Engineer: The target is arsenate reductase from Abyssicoccus albus, with this sequence: MMLKVYELKSCSTCKKAIKTLDDHDIPYERIDIRENPPTMDVLTHVIGLDDVDLDQMLNKRGNSYKELGLKEKLSDMAMTDVLKLMASDGMLIKRPFVYDGEQASFGFKESEFTNKWLNQ

The starting minibinder is: GEEMVDREVLEAILRRIAEKFYRSLPREELRELVEEFIERAPNFTVSEVKRLRREFREELIKRVRAR

Predicted complex (target, then binder):
């Protein structure tokens, strides 16, 4: 599967990830995370990955996260409800979200990003 | 898209973990463990799903080591 990069054009962290992929000629599809958030099926698959947990998937600095009071509420919410929120509000998801059907990453730390996506 | 009920999300997560063990444990044993953990779940909150995910992986590793 080709890499899917869920991002926003105004996101500086997303720009860094895209530049890294471009510089290494890695093909990818850009998806506007607000207009087309990842589906429930995608999010359910990703939460099952060994190196991913829900905290890594969430944009905790975002207005949506804060306004919903998720810091206090998250642990007691049904997992399905949290995933549904993320699928209905892509601003809850940490950007960029990069996914190839097998692996996923959230945000951009150059060494971690390059180790995961460029050493193939 | 199709909406998932609470137990289906836990099932999907546990099945994904079990797939990593297909070469190490019998497929029927893995299927039975998935069903067992789902049946034991007191609820499907974020905290309980995290706990069950961890315990399920630990159980699989334990069974591999016992072989």
């Amino acid at each position: 599967m080709m890499l899917k990069v869920y991002e926003l054009k105004s996101c500086s962290t997303c720009k860094k990830a895209i530049k890294t992929l471009d510089d290494h000629d890695i093909p990818y599809e850009r998806i506007d995370i607000r207009e087309n958030p990842p589906t429930m099926d995608v999010l359910t698959h990703v939460i099952g990955l060994d190196d991913v947990d829900l905290d890594q998937m969430l944009n905790k600095r975002g207005n949506s996260y804060k306004e919903l009071g998720l810091k206090e509420k998250l642990s007691d919410m049904a997992m399905t409800d949290v995933l549904k929120l993320m699928a209905s509000d892509g601003m809850l998801i940490k950007r960029p979200f990069v996914y190839d059907g097998e692996q996923a990453s959230f945000g951009f730390k150059e060494s971690e990003f390059t180790n995961k996506w460029l050493n193939q | 898209g199709e909406e998932m009920v609470d137990r289906e999300v836990l099932e999907a997560i546990l099945r994904r973990i079990a797939e990593k063990f297909y070469r190490s444990l019998p497929r029927e044993e893995l299927r039975e463990l998935v069903e067992e953990f789902i049946e034991r779940a007191p609820n499907f909150t974020v905290s309980e799903v995290k706990r069950l995910r961890r315990e399920f992986r630990e159980e699989l590793i334990k069974r591999v080591r016992a072989r």

Analyst: Every structure and binding outcome here is a prediction, with no affinity measurement behind it.

Engineer: The first step combines binder mutations I13->K, F44->Y and R57->F. What do the original residues touch?

Analyst: I13, in helix 1, packs against target I47 and G48. F44, in a loop, makes a backbone hydrogen bond with target M79, and R57, in helix 3, forms a salt bridge with target D50. Computed binding drops sharply, so the starting design remains the baseline. The variant has no reliable docked position. Burying a charged lysine against a nonpolar patch is a plausible cause, but the mutations cannot be separated.

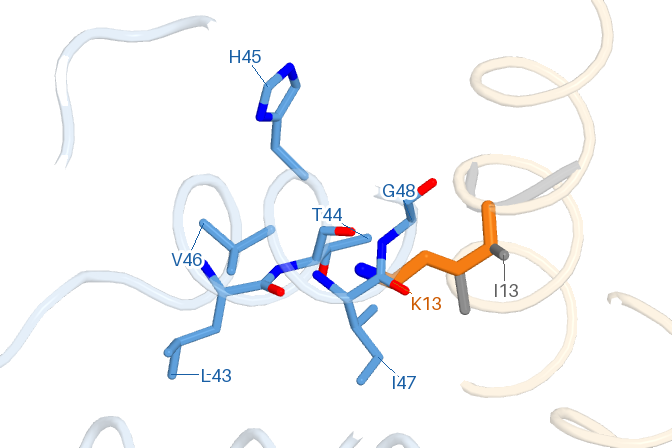
I13->K is overlaid on the earlier pose near target T44, I47 and G48, with the old side chain gray, the new one orange and target residues blue. The close-ups each come from a single predicted structure, whose polar contacts are dashed; some don't hold up in repeat predictions, and the text doesn't count them.

Engineer: What about R53->K, in helix 3?

Analyst: R53 hydrogen bonds to the backbone of target I47, L49 and V52. Computed binding goes up, and K53 joins the baseline. Lysine keeps the bonds to target I47 and V52. Its compact charged tip may fit among the backbone carbonyls more easily than arginine's broad one, though the contacts alone don't explain the gain.

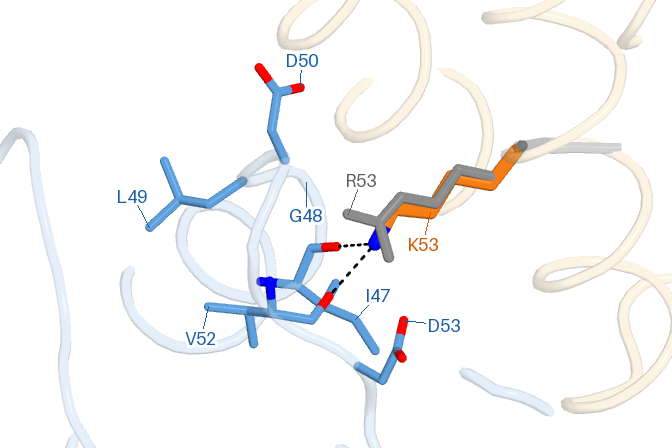
R53->K is shown beside target I47, L49 and V52.

Engineer: Next is S47->A, near the start of helix 3.

Analyst: S47 rests against target S75 and hydrogen bonds to its backbone through both main chain and hydroxyl. Computed binding holds steady, and the baseline keeps serine. Alanine preserves the packing and main-chain bond, so the hydroxyl appears dispensable.

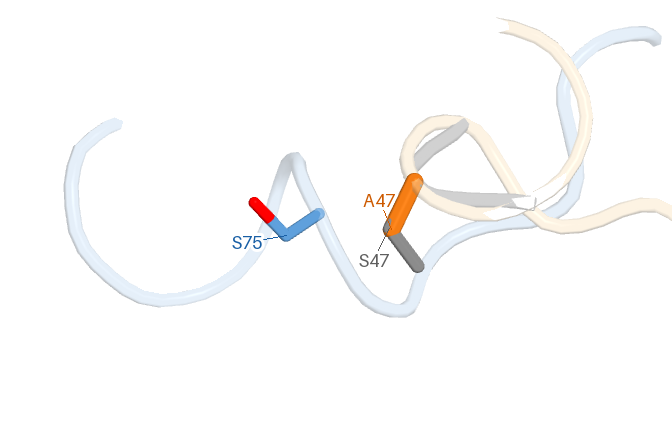
S47->A is shown next to target S75.

Engineer: How do E2->R, E35->Q and R57->I fare together?

Analyst: E2 in helix 1 and E35 in helix 2 have no lasting target contact, while R57 lies against target D50 in a salt bridge. Computed binding rises, and all three are carried forward. R2 pairs with target D81, while Q35 and I57 make no stable contact. Binder K53 gains a bond to the backbone of target L49, and binder E3 loses its salt bridge to target K84. The new charge pair may help, but its share is unknown.

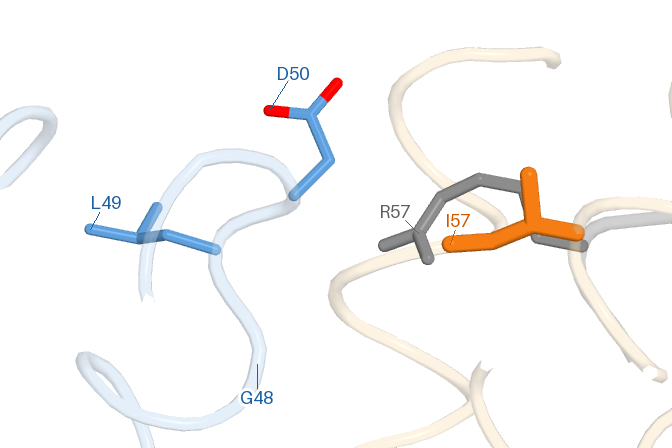
R57->I is shown near target G48, L49 and D50.

Engineer: And V46->L, at the start of helix 3?

Analyst: V46 nestles among target L54, L74, S75, M79 and V82, with a backbone bond to target M77. Computed binding goes down steeply, and valine stays. No dependable pose emerges. Leucine is just as hydrophobic but longer and differently branched, which suggests a pocket with strict shape requirements.

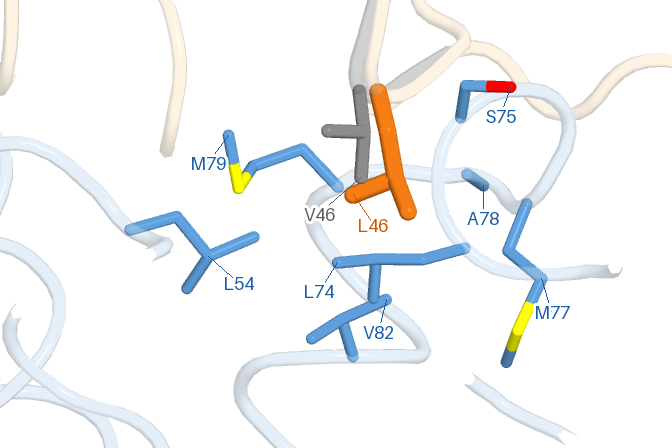
V46->L is overlaid on the earlier pose among target L54, L74, M79 and V82.

Engineer: What happens with R16->M and K53->L?

Analyst: R16, in helix 1, packs on target H45, G48 and L49, and hydrogen bonds to target H45 and the E102 backbone. K53 bonds to the backbone of target I47, L49 and V52. The pair brings a large fall in computed binding and is dropped. M16 only leans on target H45, and L53 loses its hold. Neither side chain can donate a hydrogen bond, a likely cause, though either position could dominate.

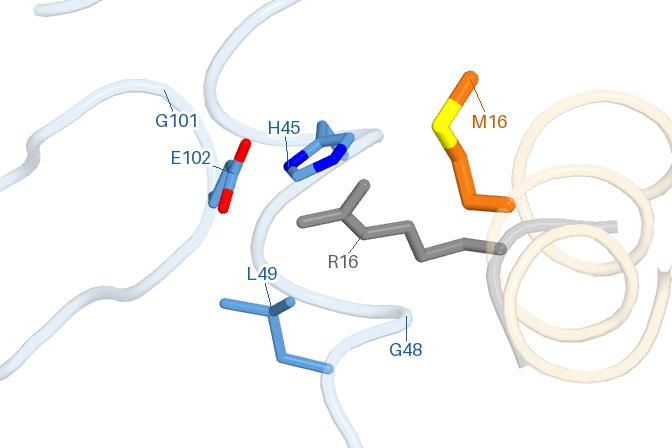
R16->M is shown with target H45, G48, L49 and E102.

Engineer: Now take I17->L with K50->M.

Analyst: I17, in helix 1, only grazes target G48, and K50, in helix 3, just brushes target D55. Computed binding goes up, making this the new baseline. L17 packs against target G48 and D50, M50 lies across target I47, D53 and M79, and binder K20 now rests on target D50. Fuller nonpolar packing probably explains the gain, although neither mutation can claim it alone.

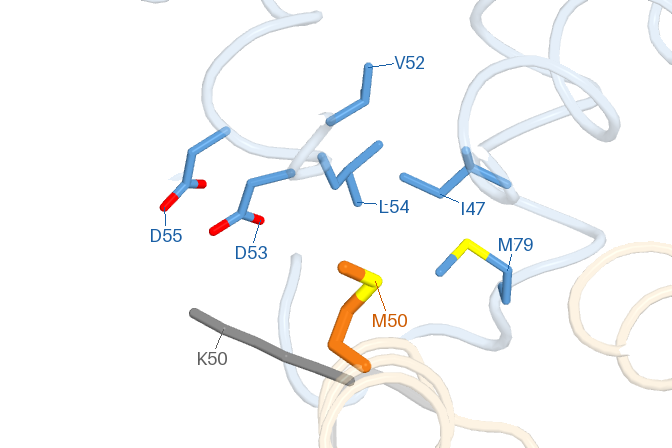
K50->M is shown among target I47, D53, D55 and M79.

Engineer: Does I61->E, farther along helix 3, change anything?

Analyst: I61 has no persistent contact with the target. Computed binding is about the same, so the baseline stands. E61 makes no contact either, which probably explains why a charge is tolerated. Binder R16 picks up a bond to the backbone of target E102, without evident benefit.

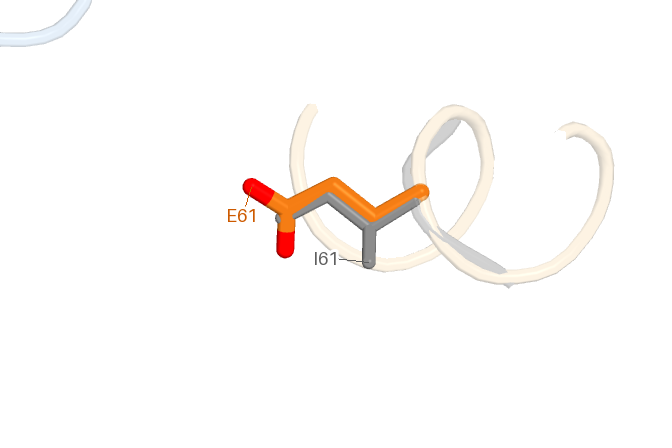
I61->E is shown with no target residue close enough to draw.

Engineer: In the loop before helix 3, what about P42->L, F44->Y and T45->S?

Analyst: P42 is clear of the target, F44 bonds to target M79 through its backbone, and T45 packs on target D76. Computed binding stays level, and none is kept. L42 remains out of contact, while Y44 and S45 reproduce the old interactions. A main-chain bond and a small polar side chain may be all that is needed here.

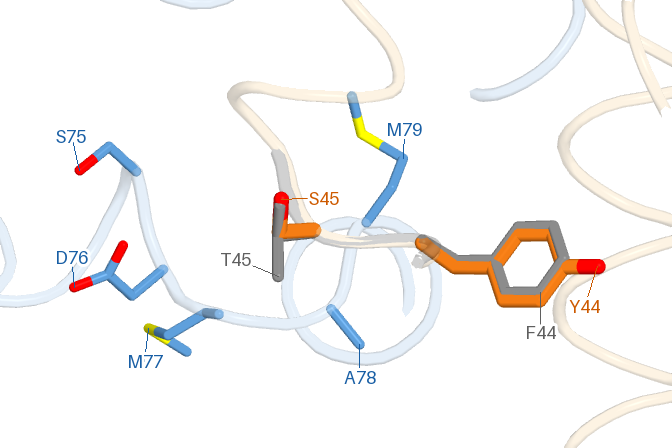
T45->S and F44->Y are shown beside target D76, M77 and M79.

Engineer: Suppose F44->Y comes with N43->P.

Analyst: N43, in the same loop, has no regular target contact, and F44 has its backbone bond to target M79. Computed binding goes down, so the pair is set aside. Y44 retains the bond and P43 makes none, leaving the loss unexplained by contacts. Proline might strain the loop, but it is not tested alone.

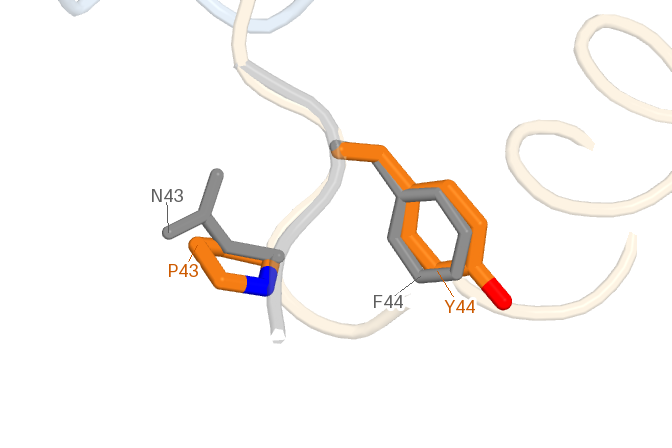
F44->Y and N43->P are shown with no target residue near enough to draw.

Engineer: How does S47->N compare with the baseline?

Analyst: S47 has its packing, main-chain bond and hydroxyl bond with target S75. There is no real change in computed binding, and serine remains. N47 keeps the packing and main-chain bond, while binder R16 gains a hydrogen bond to target H45. As with alanine, the backbone seems to do the work at position 47.

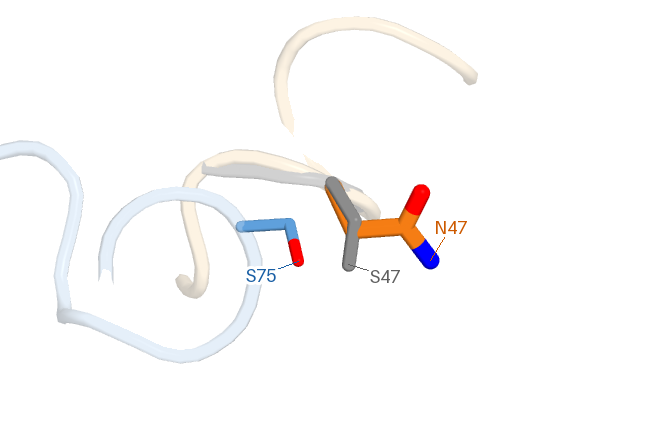
S47->N is shown beside target S75.

Engineer: And P42->L and T45->S, joined by L60->I?

Analyst: Only T45 has a steady contact, against target D76, while P42 and helix 3's L60 have none. Computed binding is essentially unmoved, as is the baseline. S45 still meets target D76, and L42 and I60 stay out of contact. Binder L17 trades packing on target G48 for a backbone bond with it, apparently at little net cost.

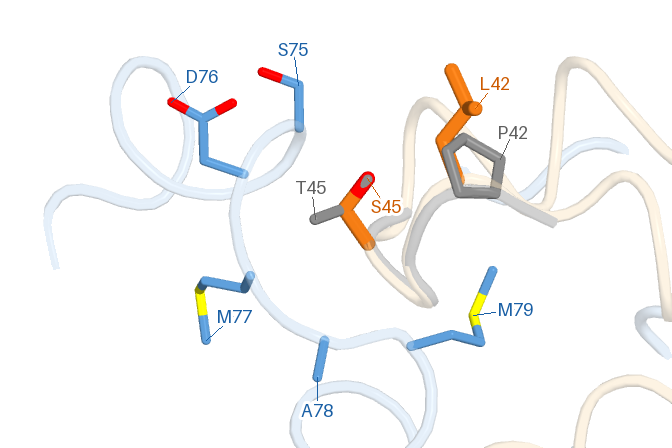
T45->S and P42->L are shown with target S75, D76 and M77.

Engineer: What does E3->R do alongside F44->Y?

Analyst: E3, in helix 1, has no stable target partner in this baseline, and F44 bonds to the backbone of target M79. Computed binding falls, and both mutations are discarded. R3 finds no partner and Y44 keeps the bond. Binder D6 gains packing on target T80, while binder K20 loses it on target D50. Arginine might be repelled by target K84, which E3 paired with earlier, but the contacts establish no cause.

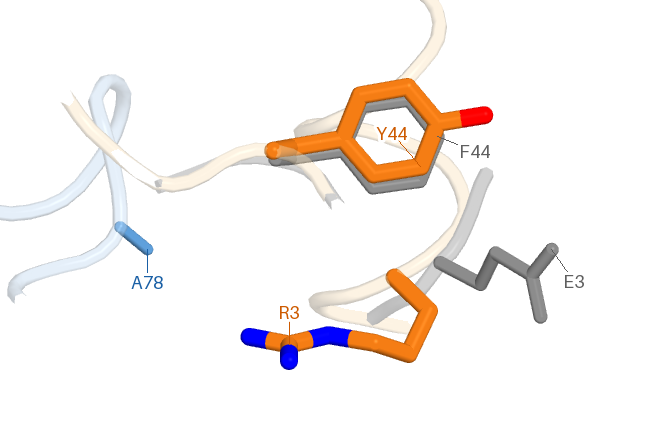
F44->Y and E3->R are shown with target A78.

Engineer: What about P42->L by itself?

Analyst: P42 sits in the loop without engaging the target. Computed binding is unchanged, and the baseline keeps proline. L42 makes no contact either, though binder R16 adds a hydrogen bond to target H45. The loop apparently holds its shape without this proline.

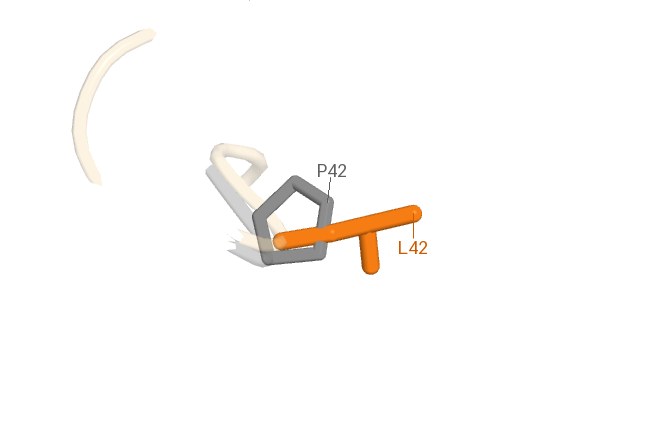
P42->L is shown with no target residue within drawing range.

Engineer: Consider I13->L, S47->A and M50->D.

Analyst: I13 packs on target I47 and G48, S47 bonds to target S75, and M50 covers target I47, D53 and M79. Computed binding goes far down, and the baseline is retained. L13 keeps its packing and A47 loses only the hydroxyl bond, but D50 of the binder scarcely reaches target M79. Binder R16 loses a bond to the target G101 backbone, while binder T45 gains contact with target M77. M50->D is the likeliest cause, removing nonpolar surface and placing an acid near target D53, though I13->L may contribute.

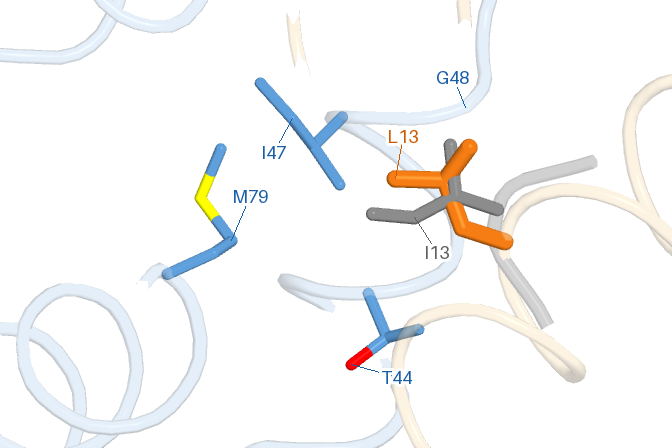
I13->L is shown among target T44, I47, G48 and M79.

Engineer: What follows from K53->E alone?

Analyst: K53 donates hydrogen bonds to the backbone of target I47, L49 and V52. The swap sends computed binding sharply down, so lysine stays. E53 has no lasting contact, probably because a carboxylate cannot donate to those carbonyls and is repelled by them. Binder T45 gains contact with target M77, but binder R16, L17 and M50 lose theirs with target G101, G48 and I47, respectively. K53 thus seems to help seat its neighbors.

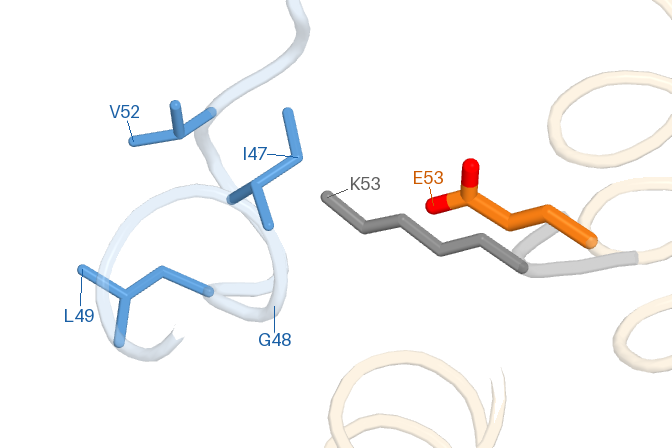
K53->E is shown with target I47, G48, L49 and V52.

Engineer: How does S47->A fare on the current baseline?

Analyst: S47 still touches target S75 and bonds to it through main chain and hydroxyl. Computed binding again shows no clear shift, and the mutation is not adopted. A47 keeps all but the hydroxyl bond, reinforcing the inference that this bond adds little.

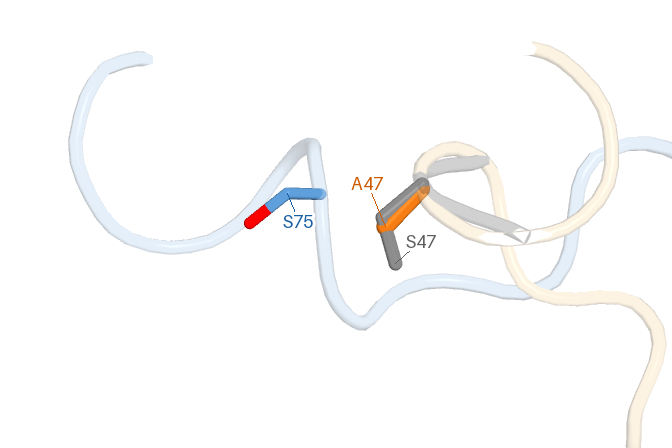
S47->A is shown against target S75.

Engineer: What about D6->E, I13->V and V46->G?

Analyst: D6, in helix 1, hydrogen bonds to target T80. I13 packs on target I47 and G48, and V46 fills the pocket by target L54, L74, M79 and V82. Computed binding drops heavily, and none is carried forward. E6 rests on target A78 instead, V13 keeps its packing, and G46 retains only the backbone bond to target M77. Binder M4 and V9 gain packing, but binder R2 loses target D81, and binder R16 and L17 slip off target G48. The emptied pocket is the probable cause, though this step does not isolate it.

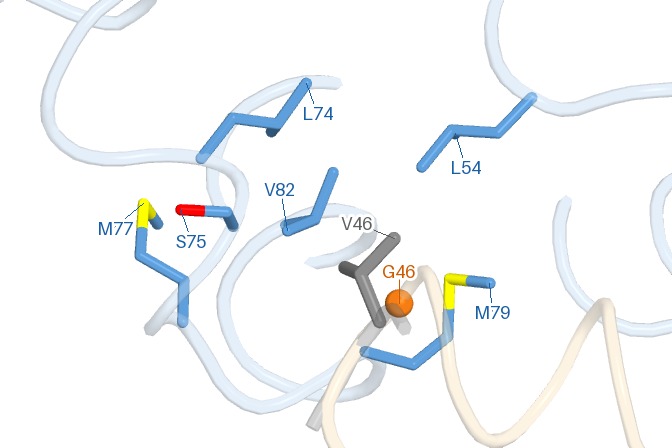
V46->G is shown among target L54, L74, M79 and V82.

Engineer: Which design comes out best overall?

Analyst: The one carrying E2->R, I17->L, E35->Q, K50->M, R53->K and R57->I. Its computed binding is far above the start's, and its interface is confidently predicted. Its sequence is: GREMVDREVLEAILRRLAEKFYRSLPREELRELVQEFIERAPNFTVSEVMRLKREFIEELIKRVRAR

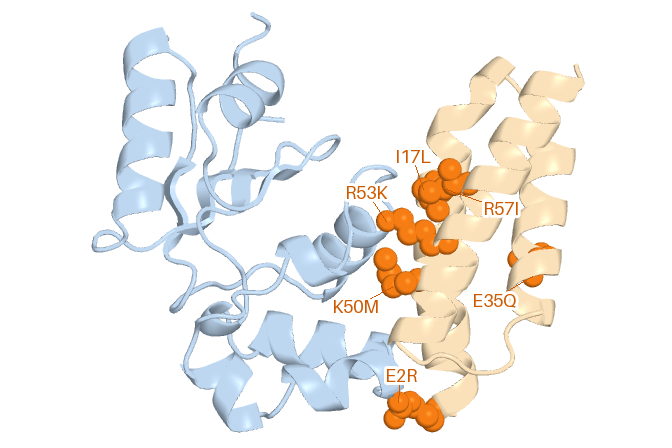
The final complex shows the target in pale blue, the binder in pale orange and side chains that differ from the start as orange spheres.

Engineer: So what does this target want from a binder?

Analyst: The predictions favor valine at binder position 46, fitted into the pocket of target L54, L74, M79 and V82, and a positive hydrogen-bond donor at 53, preferably lysine, facing the backbone of target I47, L49 and V52. Around these anchors they favor nonpolar I13, L17 and M50 over target I47, G48 and M79. Binder R2, D6, R16 and K20 add polar links to target D81, T80, G101 and D50, respectively, although their individual worth is untested. Binder positions 44, 46 and 47 supply backbone bonds, and the side chains at 42, 47 and 61 tolerate the changes tried.

The predictions argue most directly against leucine at 46 and an acid at 53. Combined mutations also caution against glycine at 46, lysine at 13, an acid at 50, and nonpolar replacements for R16 and K53.